Interviewer: An arginine stands out at this site, a positive charge among valines and aspartates on a MOSC domain-containing protein from Dermacoccaceae.

The target sequence is: MTMRVVHLAIYPEKGAPGVDLSTVAVEQEGLAGDRRKKAAIHLVTMPDMDQDDPPRANIVVDTAGTDLESLVGQQLQLGTVTLGVTQRPSNCPGIYADVIRPGQVSVGDDIDVTAPDQTD

The starting minibinder, 86 residues long, is: NLLLPLSREERRLIADAYRRFRRRFRRENGLEGREARAQFLFKFRRYLRRRFKKRPAIRRWLRRIRSSDEFYRELEELFREFREEQ

Predicted structure:
């Protein structure tokens, strides 16, 4: 897998500008400092950001051609974090995920699709 | 080849933008390591989209690029095309 984190952001307040981060703690509820929402983490691709009104996403992913939609139901390993991909949003691009294992993620981290009983 | 639909003028415009943006980014932020390169490519992609909003062929080319590695290879190829020597 050649998927990679290319951008991280949090949105502490509804309607306020986002905060770009180079690294961030990922807690059970989502990225540290992010506003609490039903979905813990929102991931999109670089092309998804090619809009006049881009999605307010937490993690922008370089997918190396993989369709993020195909990852629903799978787990992602990035940095020291494990995410469970839950669903597509109804009104915006990308995917939502829950946090399975908290940890730290940084821009430039590889993203691996993993089975639950593997670490590598 | 993703570059084939672009005219020579369009390719030169992208190469010139890449050269200047890369120089500025390196000066202000550095370009060492995977993190810096990832940040550069993400920011440059958004810059190009804004810079060339009246250039549909360039914007269409950008939409077809699906990965950072592909984007970087395209940009380096353009850079070499217009800066083959010194």
């Amino acid at each position: 897998m050649t998927m990679r984190v290319v951008h991280l952001a949090i949105y502490p307040e509804k309607g306020a500008p986002g905060v770009d981060l180079s690294t961030v703690a990922v807690e059970q509820e989502g990225l540290a400092g992010d506003r609490r929402k039903k979905a813990a983490i929102h991931l999109v691709t670089m092309p998804d950001m090619d809009q006049d009104d881009p999605p307010r996403a937490n993690i922008v992913v370089d997918t190396a051609g993989t369709d993020l939609e195909s990852l629903v139901g799978q787990q992602l390993q990035l940095g020291t974090v494990t995410l469970g991909v839950t669903q597509r949003p109804s009104n915006c691009p990308g995917i939502y995920a829950d946090v399975i294992r908290p940890g730290q993620v940084s821009v430039g981290d590889d993203i691996d699709v993993t089975a639950p009983d593997q670490t590598d | 080849n993703l570059l084939l639909p672009l005219s020579r003028e369009e390719r030169r415009l992208i190469a010139d933008a890449y050269r200047r943006f890369r120089r500025r980014f390196r000066r202000e932020n550095g370009l060492e390591g995977r993190e810096a390169r990832a940040q550069f490519l993400f920011k440059f992609r958004r810059y190009l989209r804004r810079r060339f909003k009246k250039r549909p062929a360039i914007r269409r080319w950008l939409r077809r690029i699906r990965s950072s590695d592909e984007f970087y290879r395209e940009l380096e190829e353009l850079f070499r095309e217009f800066r083959e020597e010194q």

What kind of evidence do we have?

Designer: Every structure and every effect on binding is computed, not measured.

Interviewer: Round one changes the binder's Gln39 to Glu and Ser68 to Ile.

Designer: Gln39 grazes target Ser22 and Val107, while Ser68 hydrogen-bonds to target Asp62. Predicted binding holds level. Glu39 rests against Val107, and Ile68 keeps the backbone hydrogen bond while contacting target Met46 and Asp62. Binder Ala38 loses target Val6, perhaps offsetting any gain.

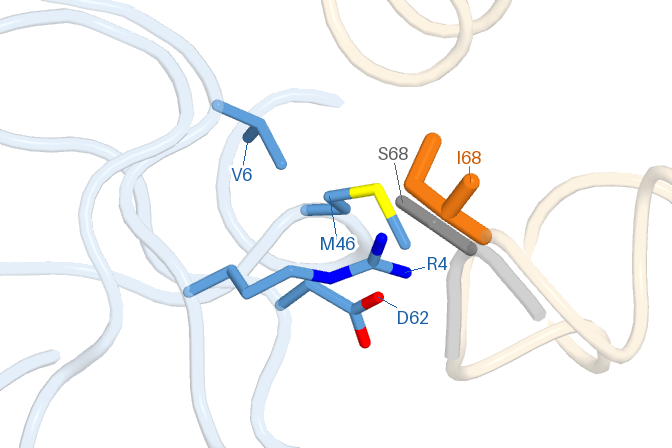
Ser68 to Ile near target Met46 and Asp62, with the old side chain gray, the new one orange and target residues blue. Dashes in these pictures mark polar contacts in a single prediction; some don't hold up in repeat predictions, and the text doesn't count them.

Interviewer: What about Ala38 to Leu with Arg45 to Leu?

Designer: Both sit on the binder's second helix, where Ala38 touches target Val6 and Arg45 forms a salt bridge with target Asp50. The pair is predicted to diminish binding. No reliable bound arrangement emerges, so losing that bridge is only a possible cause.

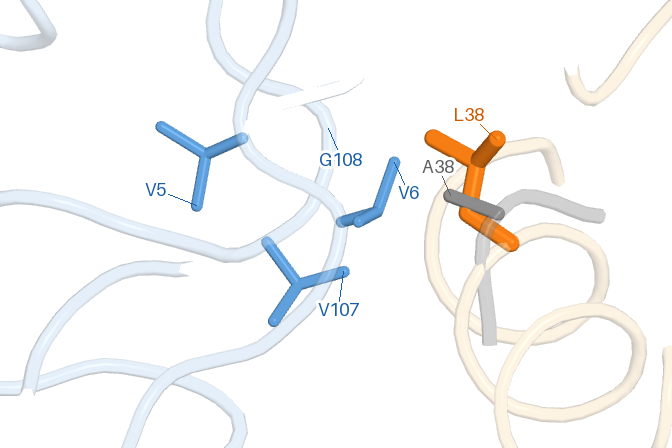
Ala38 to Leu near target Val6 and Val107.

Interviewer: And Arg34 to Met with Glu35 to Ser?

Designer: Arg34 pairs with target Asp110 but lies near the target's positive Arg4; Glu35 contacts target Val107. The prediction is essentially unchanged. Met34 finds no lasting partner, and Ser35 hydrogen-bonds to Val107's backbone. Removing an attraction and a repulsion together may cancel out.

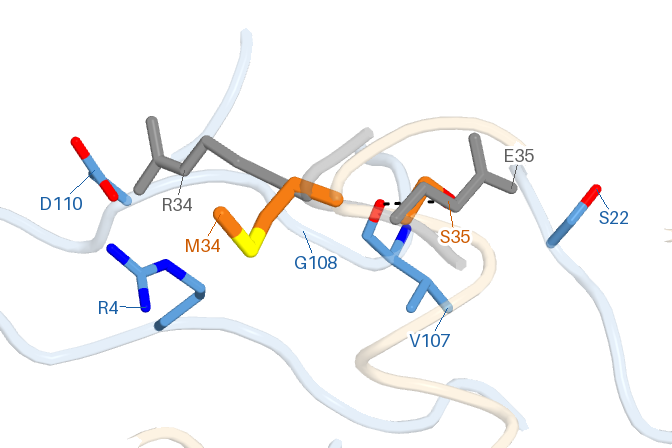
Arg34 to Met and Glu35 to Ser near target Arg4, Val107 and Asp110.

Interviewer: Next come Arg34 to Lys and Arg46 to Asp.

Designer: Arg34 has its Asp110 bridge, and Arg46 skims target Met49 and Pro54. This ties with the start, still the running best. Lys34 only brushes the target and Asp46 makes no stable contact, suggesting neither arginine is essential here.

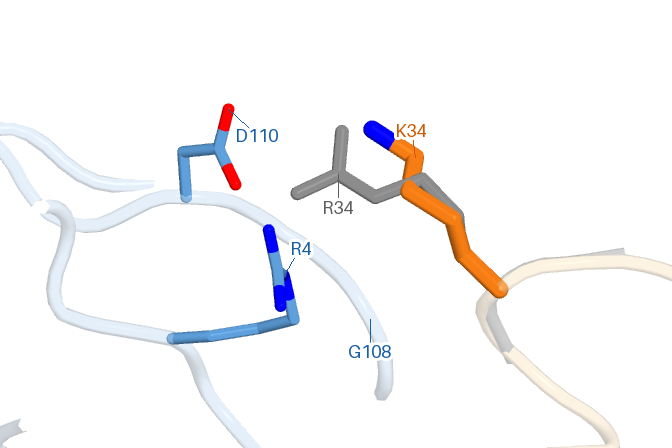
Arg34 to Lys near target Arg4, Gly108 and Asp110.

Interviewer: How do Ala38 to Tyr and Ser68 to Val fare?

Designer: These replace the small residues facing target Val6 and Asp62. The design comes out far ahead in the prediction and becomes the running best. Tyr38 hydrogen-bonds to target Arg4 and lies against Arg4, Val6 and Gly108. Val68, on the fourth helix, contacts target Val6, Met46 and Asp62, keeping the backbone hydrogen bond. Both plausibly bury more nonpolar surface, though their contributions cannot be separated.

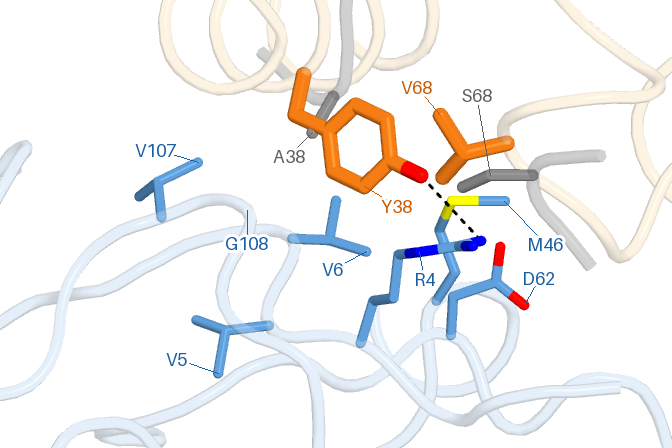
Ala38 to Tyr and Ser68 to Val near target Arg4, Val6, Met46 and Asp62.

Interviewer: From there, Arg24 to Glu and Glu35 to Gln?

Designer: Arg24, on the first helix, has no lasting target contact; Glu35 hydrogen-bonds to target Ser22 and touches Val107. The pair is predicted to boost binding, and both carry forward. Gln35 keeps Val107 and bonds to Ser22's backbone. A neutral amide may suit that partly nonpolar spot, although Glu24 could contribute indirectly.

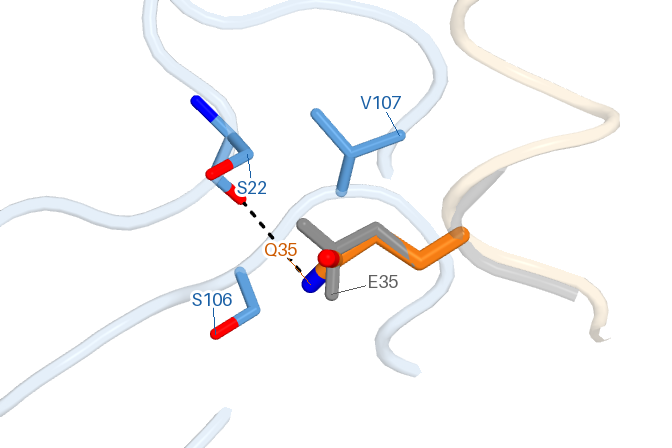
Glu35 to Gln near target Ser22 and Val107.

Interviewer: Round seven brings Arg49 to Asn and Phe71 to Gln.

Designer: Arg49 lies along target Asp50 and Gln51 and bridges to Asp52; Phe71 has no steady target partner. This comes out ahead in the prediction, becoming the running best. Asn49 hydrogen-bonds to Asp50, and Gln71 grazes target Met46. Binder Arg46 and Arg59 gain hydrogen bonds to the target backbone, while binder Asp69 loses its bridge to target Arg4. The shorter asparagine may let its neighbours approach.

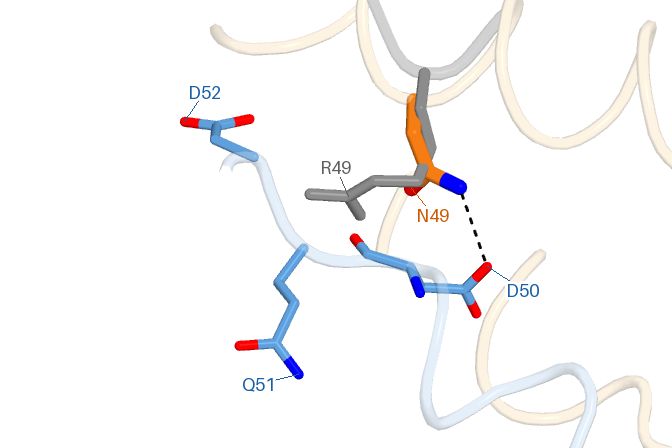
Arg49 to Asn near target Asp50, Gln51 and Asp52.

Interviewer: What happens with Tyr38 to Lys and Arg45 to Asp?

Designer: Tyr38 covers target Arg4, Val6 and Gly108; Arg45 touches target Met46 and pairs with Asp50. The substitutions are predicted to diminish binding sharply. The binder has no dependable placement, plausibly because lysine would face positive Arg4 and aspartate negative Asp50.

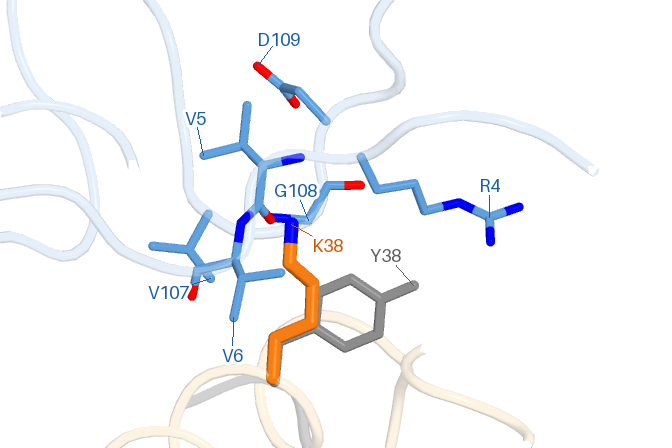
Tyr38 to Lys, overlaid on the earlier design's pose, near target Arg4 and Val6.

Interviewer: And Tyr47 to Glu with Asn49 to Arg?

Designer: Tyr47 makes no consistent target contact, while Asn49 bonds to target Asp50. The prediction hardly moves. Glu47 stays unengaged, and Arg49 forms a salt bridge with Asp50, but binder Arg46 and Arg59 lose bonds to the target backbone. It looks like an even trade.

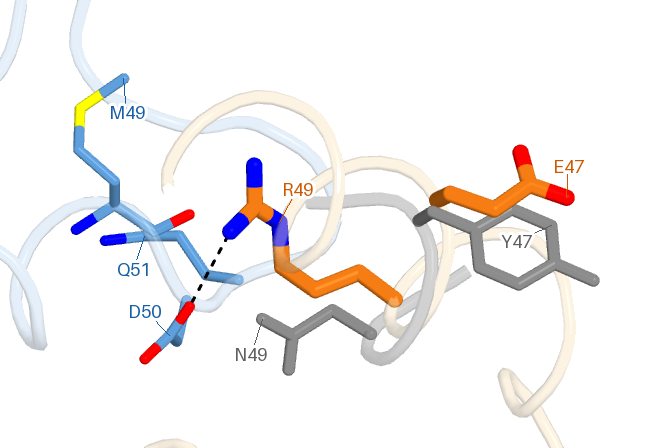
Asn49 to Arg and Tyr47 to Glu, with target Met49, Asp50 and Gln51.

Interviewer: Suppose we change Phe42 to Val and Arg45 to Val.

Designer: Phe42, on the second helix, nestles against target Val6, His7, Met49 and Val60; Arg45 holds target Asp50. This comes out far behind in the prediction, with no trustworthy arrangement. Valine probably cannot match the ring's reach, and it cannot form the salt bridge.

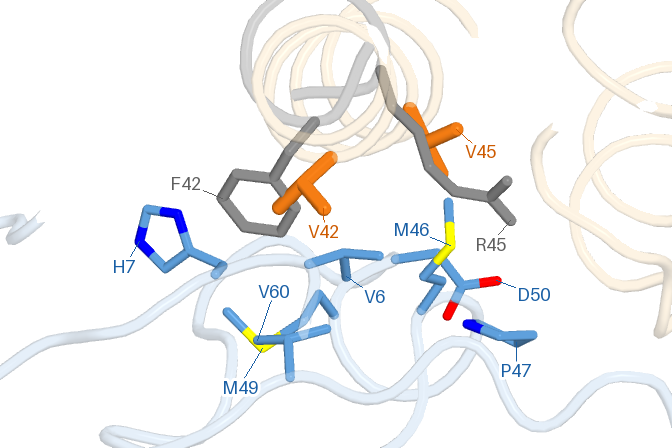
Phe42 to Val and Arg45 to Val near target Val6, His7, Met49, Asp50 and Val60.

Interviewer: How about Tyr38 to Arg and Ser67 to Val?

Designer: Tyr38 bonds to target Arg4, while Ser67, in a loop, skims target Met46 and Asp62. Binding is predicted to diminish greatly. Val67 contacts target Asp62 and Ala64, but Arg38 loses the tyrosine's packing and puts positive charge beside Arg4, the likelier problem.

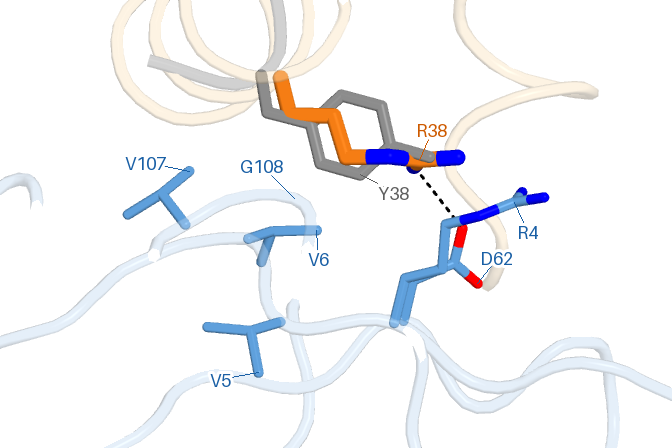
Tyr38 to Arg near target Arg4, Val6 and Asp62.

Interviewer: Then Gln35 to Asn with Arg63 to Trp?

Designer: Gln35 bonds to target Ser22's backbone; Arg63, on the third helix, bonds to target Pro47's backbone and touches Asp50. The prediction puts this far behind. Asn35 bonds to target Val107's backbone instead, and Trp63 keeps only Asp50. Binder Arg34 also loses target Asp110, and binder Phe42 loses target Val6, suggesting the disturbance spreads.

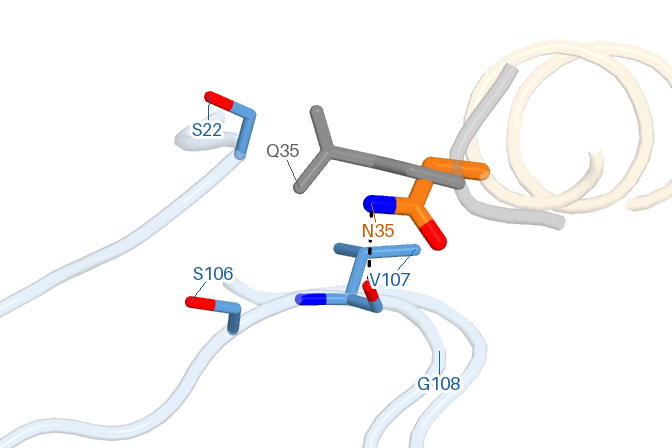
Gln35 to Asn near target Ser22 and Val107.

Interviewer: What do Asn49 to Tyr and Val68 to Asp do?

Designer: Asn49 engages target Asp50, and Val68 rests on target Met46 and Asp62. Together the substitutions are predicted to diminish binding. Tyr49 still contacts Asp50, but Asp68 gives up valine's contacts and brings negative charge beside Asp62, which probably repels it.

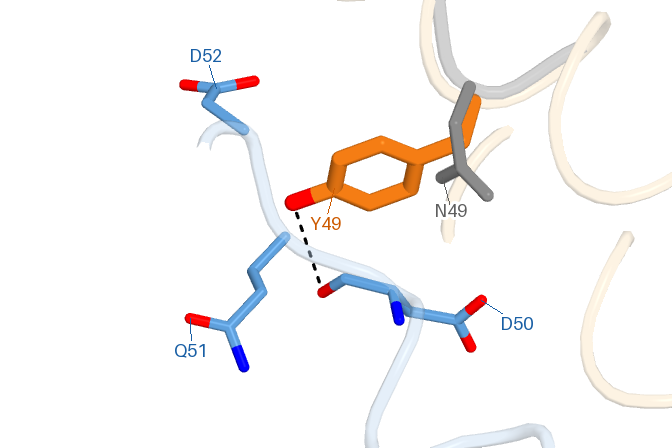
Asn49 to Tyr near target Asp50 and Gln51.

Interviewer: And Tyr38 to Arg paired with Leu62 to Tyr?

Designer: Tyr38 spans target Arg4, Val6 and Gly108; Leu62, on the third helix, just reaches target Asp50. The design comes out far behind in the prediction. Tyr62 leans on Asp50, while Arg38 presses against Arg4. Two large losses sharing Arg38 point toward charge repulsion.

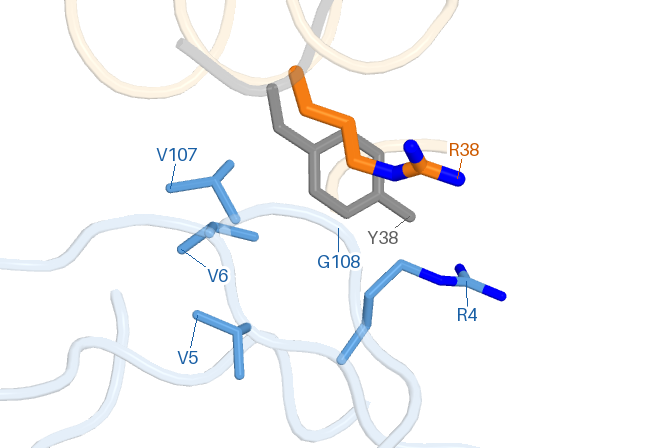
Tyr38 to Arg near target Arg4, Val6 and Gly108.

Interviewer: Next are Phe42 to Leu and Val68 to Gly.

Designer: Phe42 covers the patch around target Met49 and Val60, and Val68 meets target Met46 and Asp62. This is predicted to diminish binding severely, leaving no reliable placement. Leucine may fill the patch poorly, while glycine removes packing and could loosen its helix.

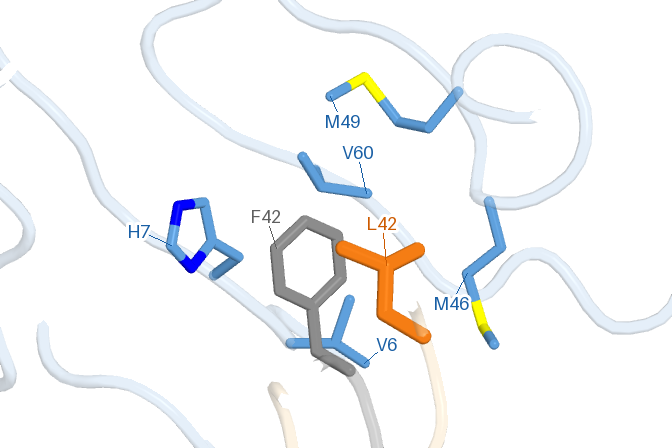
Phe42 to Leu near target Val6, His7, Met49 and Val60.

Interviewer: What of Gln35 to Glu with Asn49 to Arg?

Designer: The two amides bond to target Ser22 and Asp50, respectively. Restoring the original residues comes out behind in the prediction. Glu35 still bonds to Ser22 and Arg49 bridges to target Asp52, but binder Arg46 and Arg59 lose bonds to the target backbone. Since Arg49 is tolerated in round nine, Glu35 is the likelier cause.

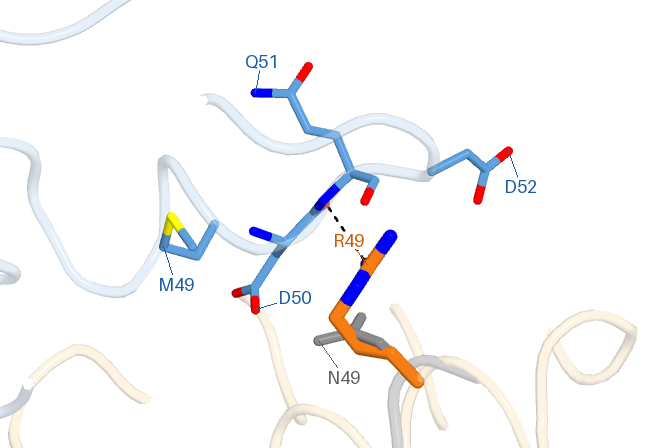
Asn49 to Arg near target Asp50, Gln51 and Asp52.

Interviewer: And Tyr38 to Val with Leu62 to Glu?

Designer: Tyr38 supplies packing and a hydrogen bond to target Arg4; Leu62 grazes target Asp50. Predicted binding stays about level. Val38 contacts target Val6 and Val107, and Glu62 sits near the like-charged Asp50. Binder Asp69 regains its bridge to Arg4, which, with valine's packing, may compensate for the ring.

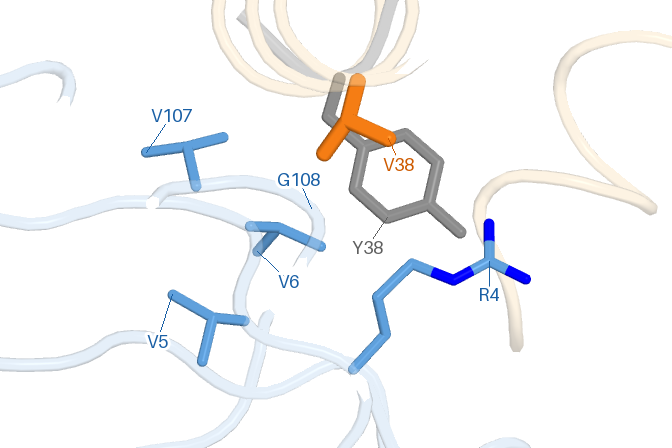
Tyr38 to Val near target Arg4, Val6 and Val107.

Interviewer: Which design is best overall?

Designer: The one from round seven, far ahead of the start in the prediction, with a confidently modelled interface. It carries Arg24 to Glu, Glu35 to Gln, Ala38 to Tyr, Arg49 to Asn, Ser68 to Val and Phe71 to Gln.

Its sequence is: NLLLPLSREERRLIADAYRRFRREFRRENGLEGRQARYQFLFKFRRYLNRRFKKRPAIRRWLRRIRSVDEQYRELEELFREFREEQ

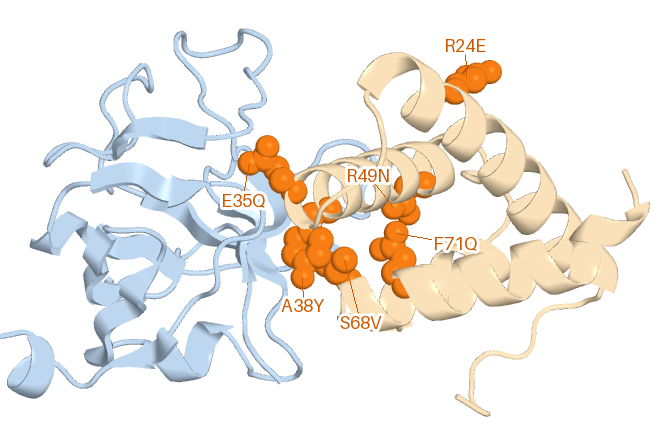
The final complex, with the target pale blue, the binder pale orange and side chains that differ from the start as orange spheres.

Interviewer: What does this target want from a binder?

Designer: Because substitutions come in pairs, individual roles are inferences. The predictions favor nonpolar packing around target Val6, supplied by binder Phe42, Val68 and an uncharged residue at 38, either tyrosine or apparently valine. Around that core, they favor binder Gln35 by target Ser22, Arg45 paired with target Asp50, and possibly Arg63 reaching target Pro47's backbone. Asparagine suits binder position 49, though arginine can serve.

They favor avoiding like charges at the core: a positive residue at 38 beside target Arg4, or a negative one at 45 or 68 beside target Asp50 or Asp62. Every variant that shrinks binder Phe42 or replaces Arg45 also comes out behind in the prediction.